The target is a single-stranded DNA binding protein from the fungal order Onygenales. Its site is a stretch of β-sheet with adjoining loops, where exposed hydrophobic side chains sit among serines and charged residues.

Target sequence: MRGLTTLTPLFRAPATSLPARNFSTTRANALARMSLIGNLGSQPELRATSSGRELVTYSLASNSGPRDNEQTSWWRITSFVPEGPSRDHLLNLPKGTMLYVEGDCTMRSYEDAEGKKNTALSITQRNYQVLKRGHDAQ

The starting design, a helical minibinder of 70 residues: SEFDEGMSPEELIEAMQEVIRELARRYDPKNEEELSRLMSKLQSAMLNQSDDKEEMRRLLREMRELLASQ

The two are predicted to dock like this:
Amino acid sequence: MRGLTTLTPLFRAPATSLPARNFSTTRANALARMSLIGNLGSQPELRATSSGRELVTYSLASNSGPRDNEQTSWWRITSFVPEGPSRDHLLNLPKGTMLYVEGDCTMRSYEDAEGKKNTALSITQRNYQVLKRGHDAQ
Amino acid sequence: SEFDEGMSPEELIEAMQEVIRELARRYDPKNEEELSRLMSKLQSAMLNQSDDKEEMRRLLREMRELLASQ
């Protein structure tokens, strides 16, 4: 896919306009679901869309590779958790908090300020669990 | 068993995700580095769409051994 066009004309076929023969059965869904462990790059932020829908965004860093050549991957997560104690808990997690997150992946396109077209991996949180709380800023 | 050599790569990944979910629920801080290492390998297998089923079976076994040790 990277190899060849996840994008698409495949899903635009009329026979797949949802009823879908979209995918072969099933196991393609394994790539749409993601399990992550990583550390918060900053405190999660509350945002609102132009329509007033509220969401929380945050980024997780995960490290991989050999110790002398570690690579850091950054994952951007969106959570639609409604106002309430659960949202407050998420918003109050400090930088460095280690999370386990389950979410759904999507690829989206956007244009940067220079008009260049880019593609990003977006993850929508289904649930999360704090593994180790980070250190609060003084 | 779910370790059957007949499992597809996708089925192996799903099994690993299930074990990782349980490892997170029963998280033991002493295992932080090993859990992070195993997660990194799972993420690599998922993103690269690996077909190396022998490596996936080995990884799944490692995850289950870690879970049993908690």

Every structure and outcome here is a computed view of the interface, with no bench measurement behind it.

The binder starts with two helices on the site. From helix 2, Gln17 hydrogen-bonds to the backbone of target Arg33, while Ile20, Arg21 and Ala24 gather around target Tyr100. From helix 3, Glu32 pairs with target Lys132, Leu35 and Met39 cover target Ile37, and Met46 and Leu47 meet target Met34. Each mutant is made from, and compared with, the best design so far, which I call the working design.

M39Q gives a worse predicted binder. On helix 3, Met39 lies across the target strand at Ser35, Leu36 and Ile37. Glutamine still touches the latter two and hydrogen-bonds to the serine's side chain and backbone. Those bonds probably fail to repay the cost of stripping water from an amide in hydrophobic surroundings, and Met39 stays.

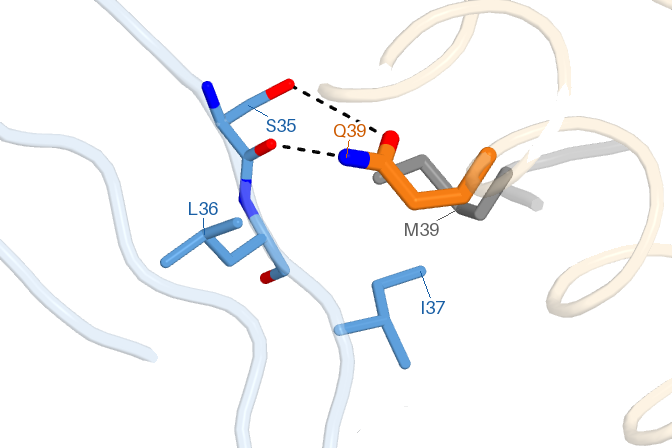
M39Q beside target Ser35, Leu36 and Ile37, with the old side chain in gray, the new one in orange and the target's residues in blue. The close-ups each come from a single predicted structure, whose polar contacts are dashed; the text follows the consensus of the predictions, so the two can differ.

The modelled affinity of the I20E mutant comes out far behind that of the working design. Binder Ile20 rests against target Tyr100, and with glutamate there the complex has no reliable arrangement. I have no new contacts to inspect, but a partly buried charge is a likely problem.

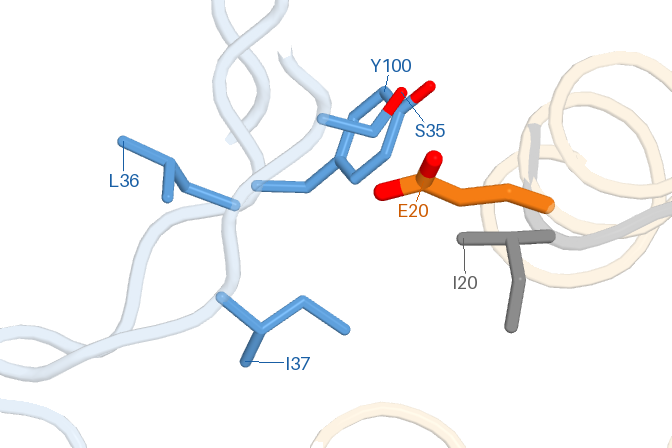
I20E laid onto the earlier design's pose, with target Ser35, Leu36, Ile37 and Tyr100.

With L47M in place, predicted binding rises. At the end of helix 3, Leu47 touches target Met34 and Trp75, whereas methionine keeps the tryptophan and trades Met34 for target Leu121. Its longer, unbranched chain seems to fit this hydrophobic patch more easily. L47M joins the working design.

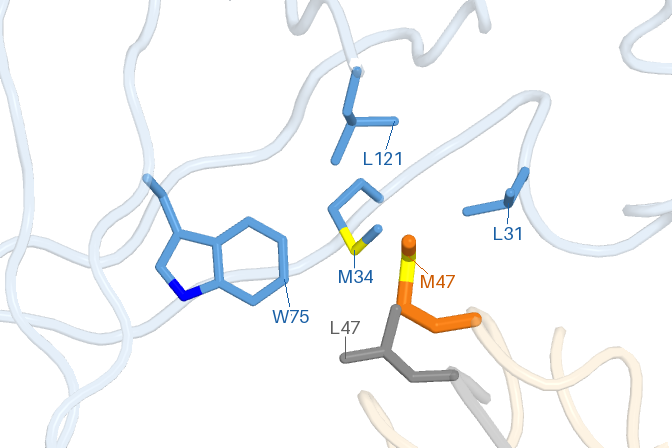
L47M with target Leu31, Met34, Trp75 and Leu121.

On making Q17R, computed binding deteriorates sharply. Arginine keeps the glutamine's hydrogen bond to the backbone of target Arg33, leans on that residue and also bonds to the backbone of target Ala30. But the binder moves, and its Gln43, Met46 and Met47 lose their respective contacts with target Leu36, Met34 and Trp75. A local gain on helix 2 apparently costs packing along helix 3.

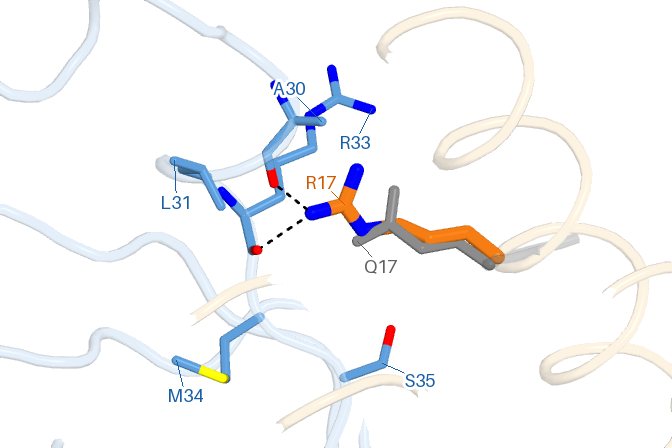
Q17R with target Ala30, Leu31, Arg33, Met34 and Ser35.

R25I with M39L makes a much worse binder in the prediction. Binder Arg25 only grazes target Gln129, while Met39 covers the target strand from Ser35 to Ile37, and the mutant cannot be placed with any certainty. Branched leucine may fit the strand poorly, or isoleucine may disturb helix 2, but the two effects can't be separated.

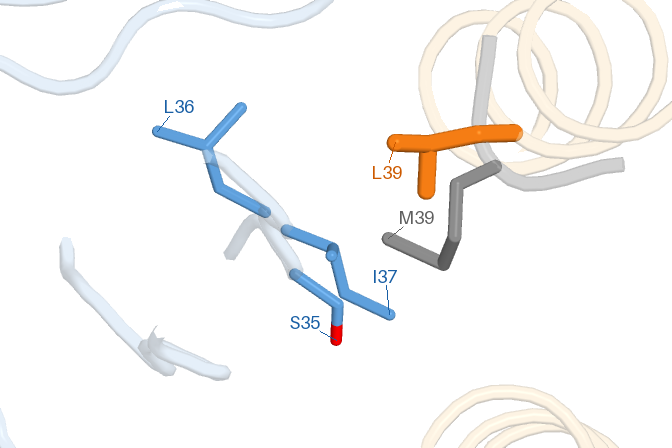
The M39L edit with target Ser35, Leu36 and Ile37.

Set against the working design, L35M ends up far behind in expected affinity. Binder Leu35 sits on target Ile37, and methionine leaves the docking unresolved. Both side chains are hydrophobic, so I suspect shape or added flexibility, though the contacts don't account for so large a loss.

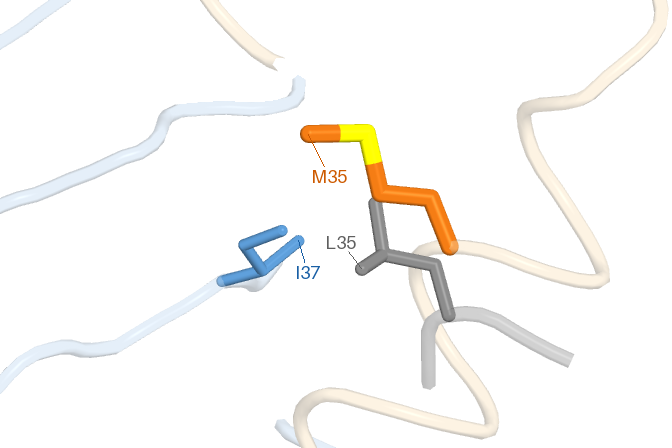
L35M next to target Ile37.

With M47Y and N48S together, predicted binding falls steeply. Binder Met47 lies against target Trp75 and Leu121, but tyrosine finds no lasting partner, and loop position 48 has none before or after. The binder also shifts, taking its Gln43 off target Leu36. A rigid ring that cannot fit where methionine does is a plausible cause, although the loop edit may contribute.

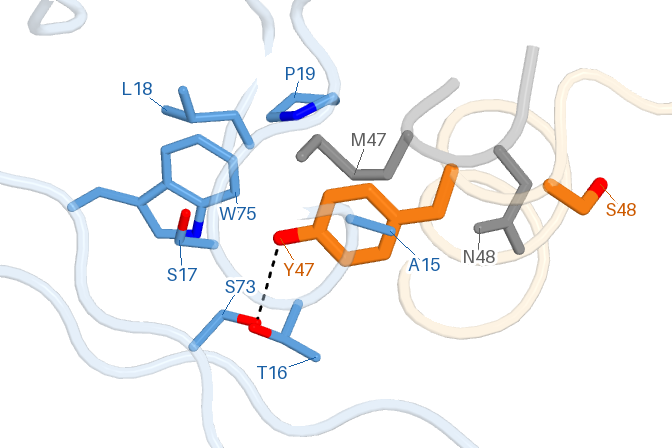
M47Y and N48S, with the old binder laid onto the new pose, near target Ala15 to Pro19, Ser73 and Trp75.

For M46Q, modelled binding improves over the working design. Binder Met46 offers only packing against target Met34. Glutamine preserves that and, as the binder resettles, adds a hydrogen bond to the backbone of target Ser35. An amide of similar length presumably suits a spot where a strand's backbone is within reach. M46Q is carried forward alongside L47M.

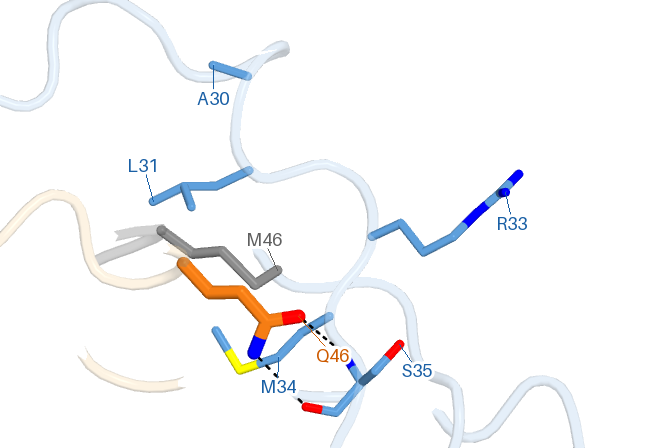
M46Q with target Arg33, Met34 and Ser35.

E32K with Q43N yields a far weaker predicted binder. Binder Glu32 lies on target Met98 and forms a salt bridge with target Lys132, whereas lysine loses the bridge and hardly reaches the methionine. Binder Gln43 contacts target Leu36 and Trp75, but the shorter asparagine turns to target Met34 and Ser35, bonding to the serine's backbone. The binder slides, gaining polar contacts through its Glu14 and Gln17 but losing the Gln17 bond to target Arg33 and the packing of its Ser40 and Gln46. Charge reversal is an obvious suspect, but either edit could be responsible.

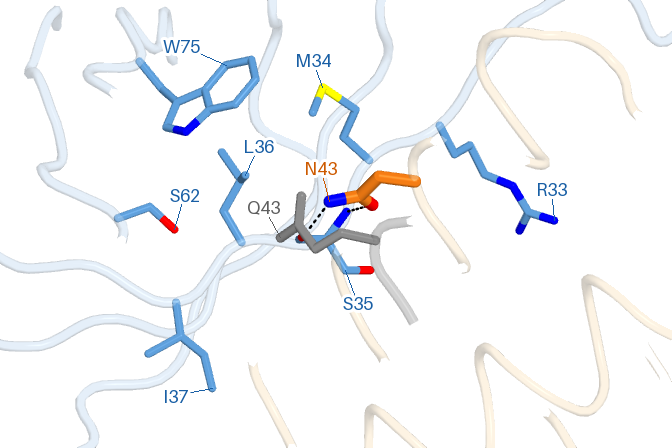
The Q43N edit with target Met34, Ser35, Leu36 and Trp75.

The computed affinity of S40H trails that of the working design. Ser40, midway along helix 3, touches Ser64 in a target loop, and histidine keeps that contact and adds a hydrogen bond. Other contacts rearrange along the target strand, with binder Gln46 moving its backbone bond from target Ser35 to Arg33, and binder Gln43 and Met47 both leave target Trp75. Uncovering the tryptophan may outweigh the gains.

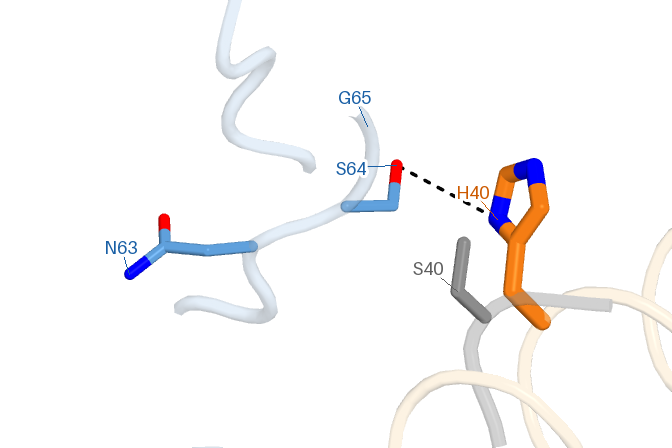
S40H beside target Asn63, Ser64 and Gly65.

With M39F, predicted binding stays about level. Phenylalanine covers target Leu36 and Ile37 as the methionine does, and reaches target Ser35 too. Binder Ser40 and Gln43 pick up hydrogen bonds, while binder Ile20 comes off target Tyr100. A larger hydrophobic group appears to be tolerated without net benefit, so the working design keeps Met39.

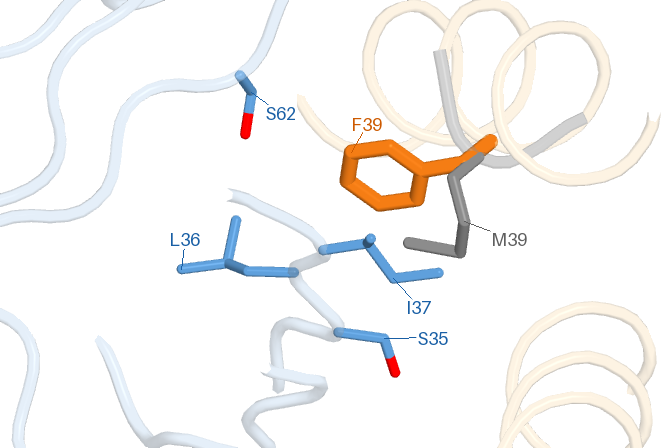
M39F with target Ser35, Leu36, Ile37 and Ser62.

When Q17R is made in the design that now carries Gln46, expected binding deteriorates badly. The bond to the backbone of target Arg33 survives, but the new arginine brings its positive charge close to that residue's own. Binder Glu14 gains a salt bridge to the same target arginine, and binder Met47 loses target Leu121. Repulsion may contribute here, and in both backgrounds the edit loosens distant packing at position 47.

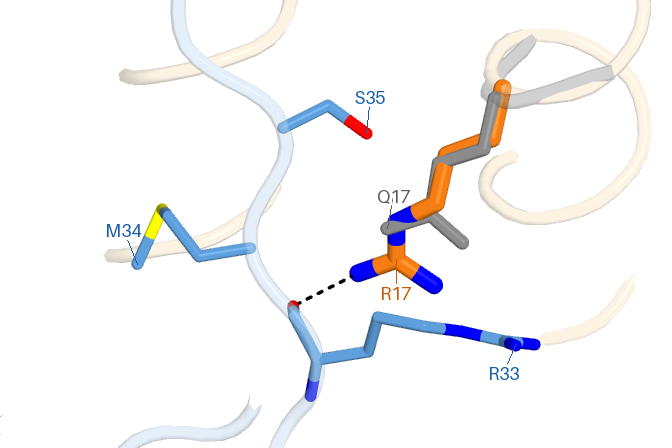
Q17R beside target Arg33, Met34 and Ser35.

R25K with Q43N is predicted to be a much poorer binder. The edits replace binder Arg25, at the fringe by target Gln129, and shorten binder Gln43, which lies on target Leu36 and Trp75. No trustworthy pose emerges. Both mutants containing Asn43 fare badly, suggesting that reach matters there, but neither tests that edit alone.

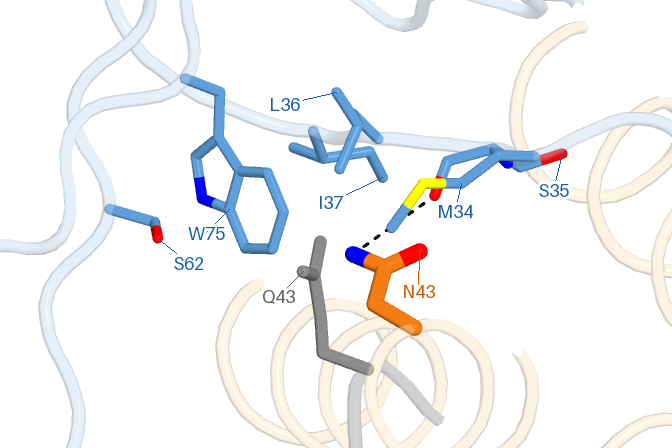
The Q43N edit among target Met34 to Ile37, Ser62 and Trp75.

The modelled affinity of the mutant combining M39A and S40H comes out ahead of the working design. Binder Ala39 keeps target Ile37 but gives up Leu36, and the binder repositions. Where Ser40 touched only target Ser64, His40 now hydrogen-bonds to the side chain and backbone of target Ser62 and nestles against target Asn63, Ser64 and Gln71. Binder Gln43 gains bonds to target Ser73 and Trp75, though binder Ile20 leaves target Tyr100.

Since S40H alone is unfavorable, I infer that trimming its neighbor lets the helix settle where histidine fits. M39A is not tested alone, and the pair is carried forward together.

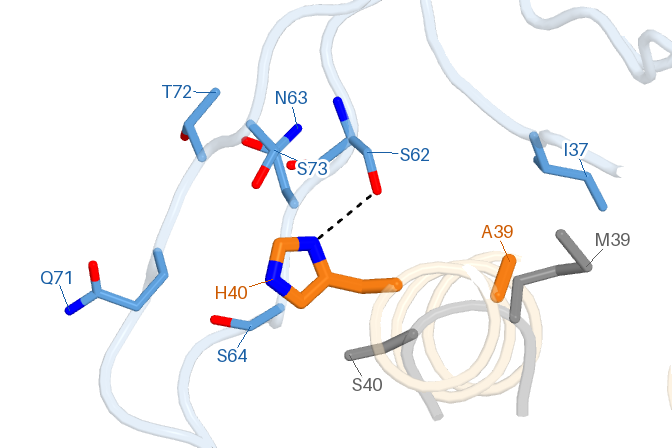
M39A and S40H with target Ile37, Ser62, Asn63, Ser64, Gln71 and Ser73.

With E32N in place, computed binding drops a long way. Binder Glu32 contacts target Met98 and Lys132, and the asparagine mutant has no dependable placement. Being shorter and neutral, asparagine cannot make the salt bridge, which probably anchors this end of helix 3.

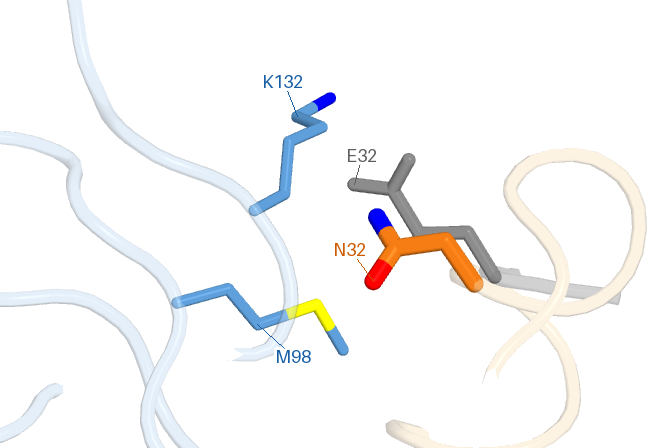
E32N laid onto the earlier design's pose, with target Met98 and Lys132.

For E32D with S36D, predicted binding deteriorates greatly, and the binder's position becomes uncertain. Aspartate retains the charge of binder Glu32 but may be too short to span target Met98 and reach Lys132. Binder Ser36 only brushes target Asn63 and Met98, and an acid there might be left without a partner. Either could explain the loss.

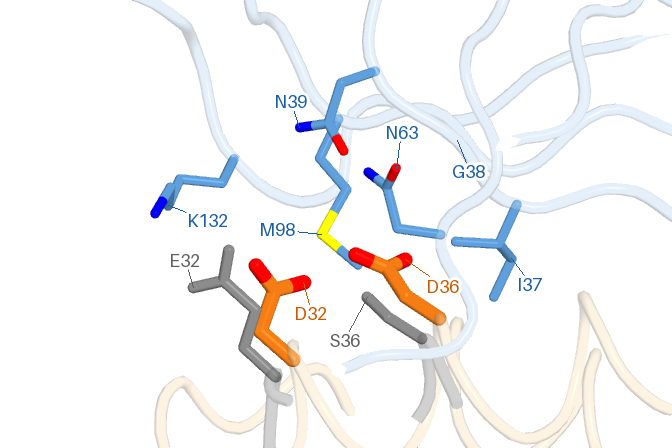
E32D and S36D laid onto the earlier design's pose, with target Ile37, Asn39, Asn63, Met98 and Lys132.

L35I brings essentially no change in expected binding. Binder Leu35 rests on target Ile37, which the isoleucine only skims. Meanwhile binder Gln43 trades its hydrogen bonds to target Ser73 and Trp75 for contact with target Leu36. A compact, branched side chain seems acceptable here where methionine was not, and the working design keeps leucine.

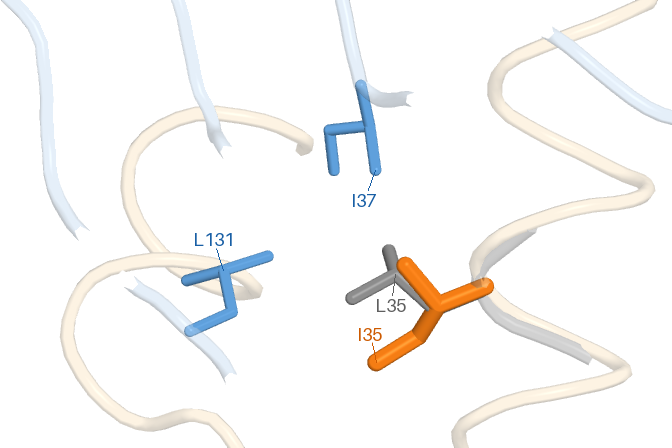
L35I with target Ile37 and Leu131.

The best design overall carries M39A, S40H, M46Q and L47M. It is predicted to bind far better than the start, and its interface is modelled with confidence.

Final sequence: SEFDEGMSPEELIEAMQEVIRELARRYDPKNEEELSRLAHKLQSAQMNQSDDKEEMRRLLREMRELLASQ

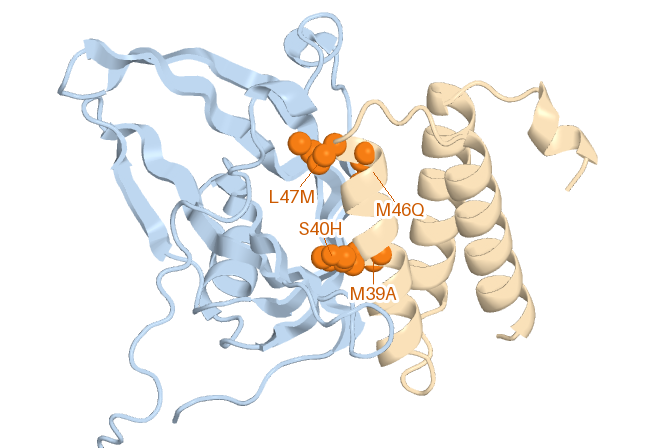
The whole final complex, with the target in pale blue, the binder in pale orange and the side chains that differ from the start as orange spheres.

For this target, the predictions favor hydrophobic cover over the sheet, held in register by polar side chains of suitable length. On helix 2, that means a neutral Gln17 at the backbone of target Arg33, a nonpolar Ile20 by target Ile37, and Arg21 and Ala24 against target Tyr100, with the arginine paired to target Glu102. Binder Tyr27 covers target Met98 and Leu131.

On helix 3, they favor glutamate at 32 for target Lys132, leucine or isoleucine at 35, and a small Ala39 coupled with His40, which engages target Ser62 and the nearby loop. Glutamines at 43 and 46 combine packing with hydrogen bonds, around target Trp75 and along target Met34 and Ser35 respectively. A flexible Met47 fits among target Leu18, Phe23, Met34, Trp75 and Leu121.

The predictions argue against giving the binder arginine at 17, glutamate at 20, asparagine at 32, methionine at 35, glutamine at 39, or histidine at 40 while Met39 remains. Asparagine at 43 and tyrosine at 47 also look risky, though only from paired edits. An added hydrogen bond appears to help only when the packing around it, especially at target Trp75, largely survives.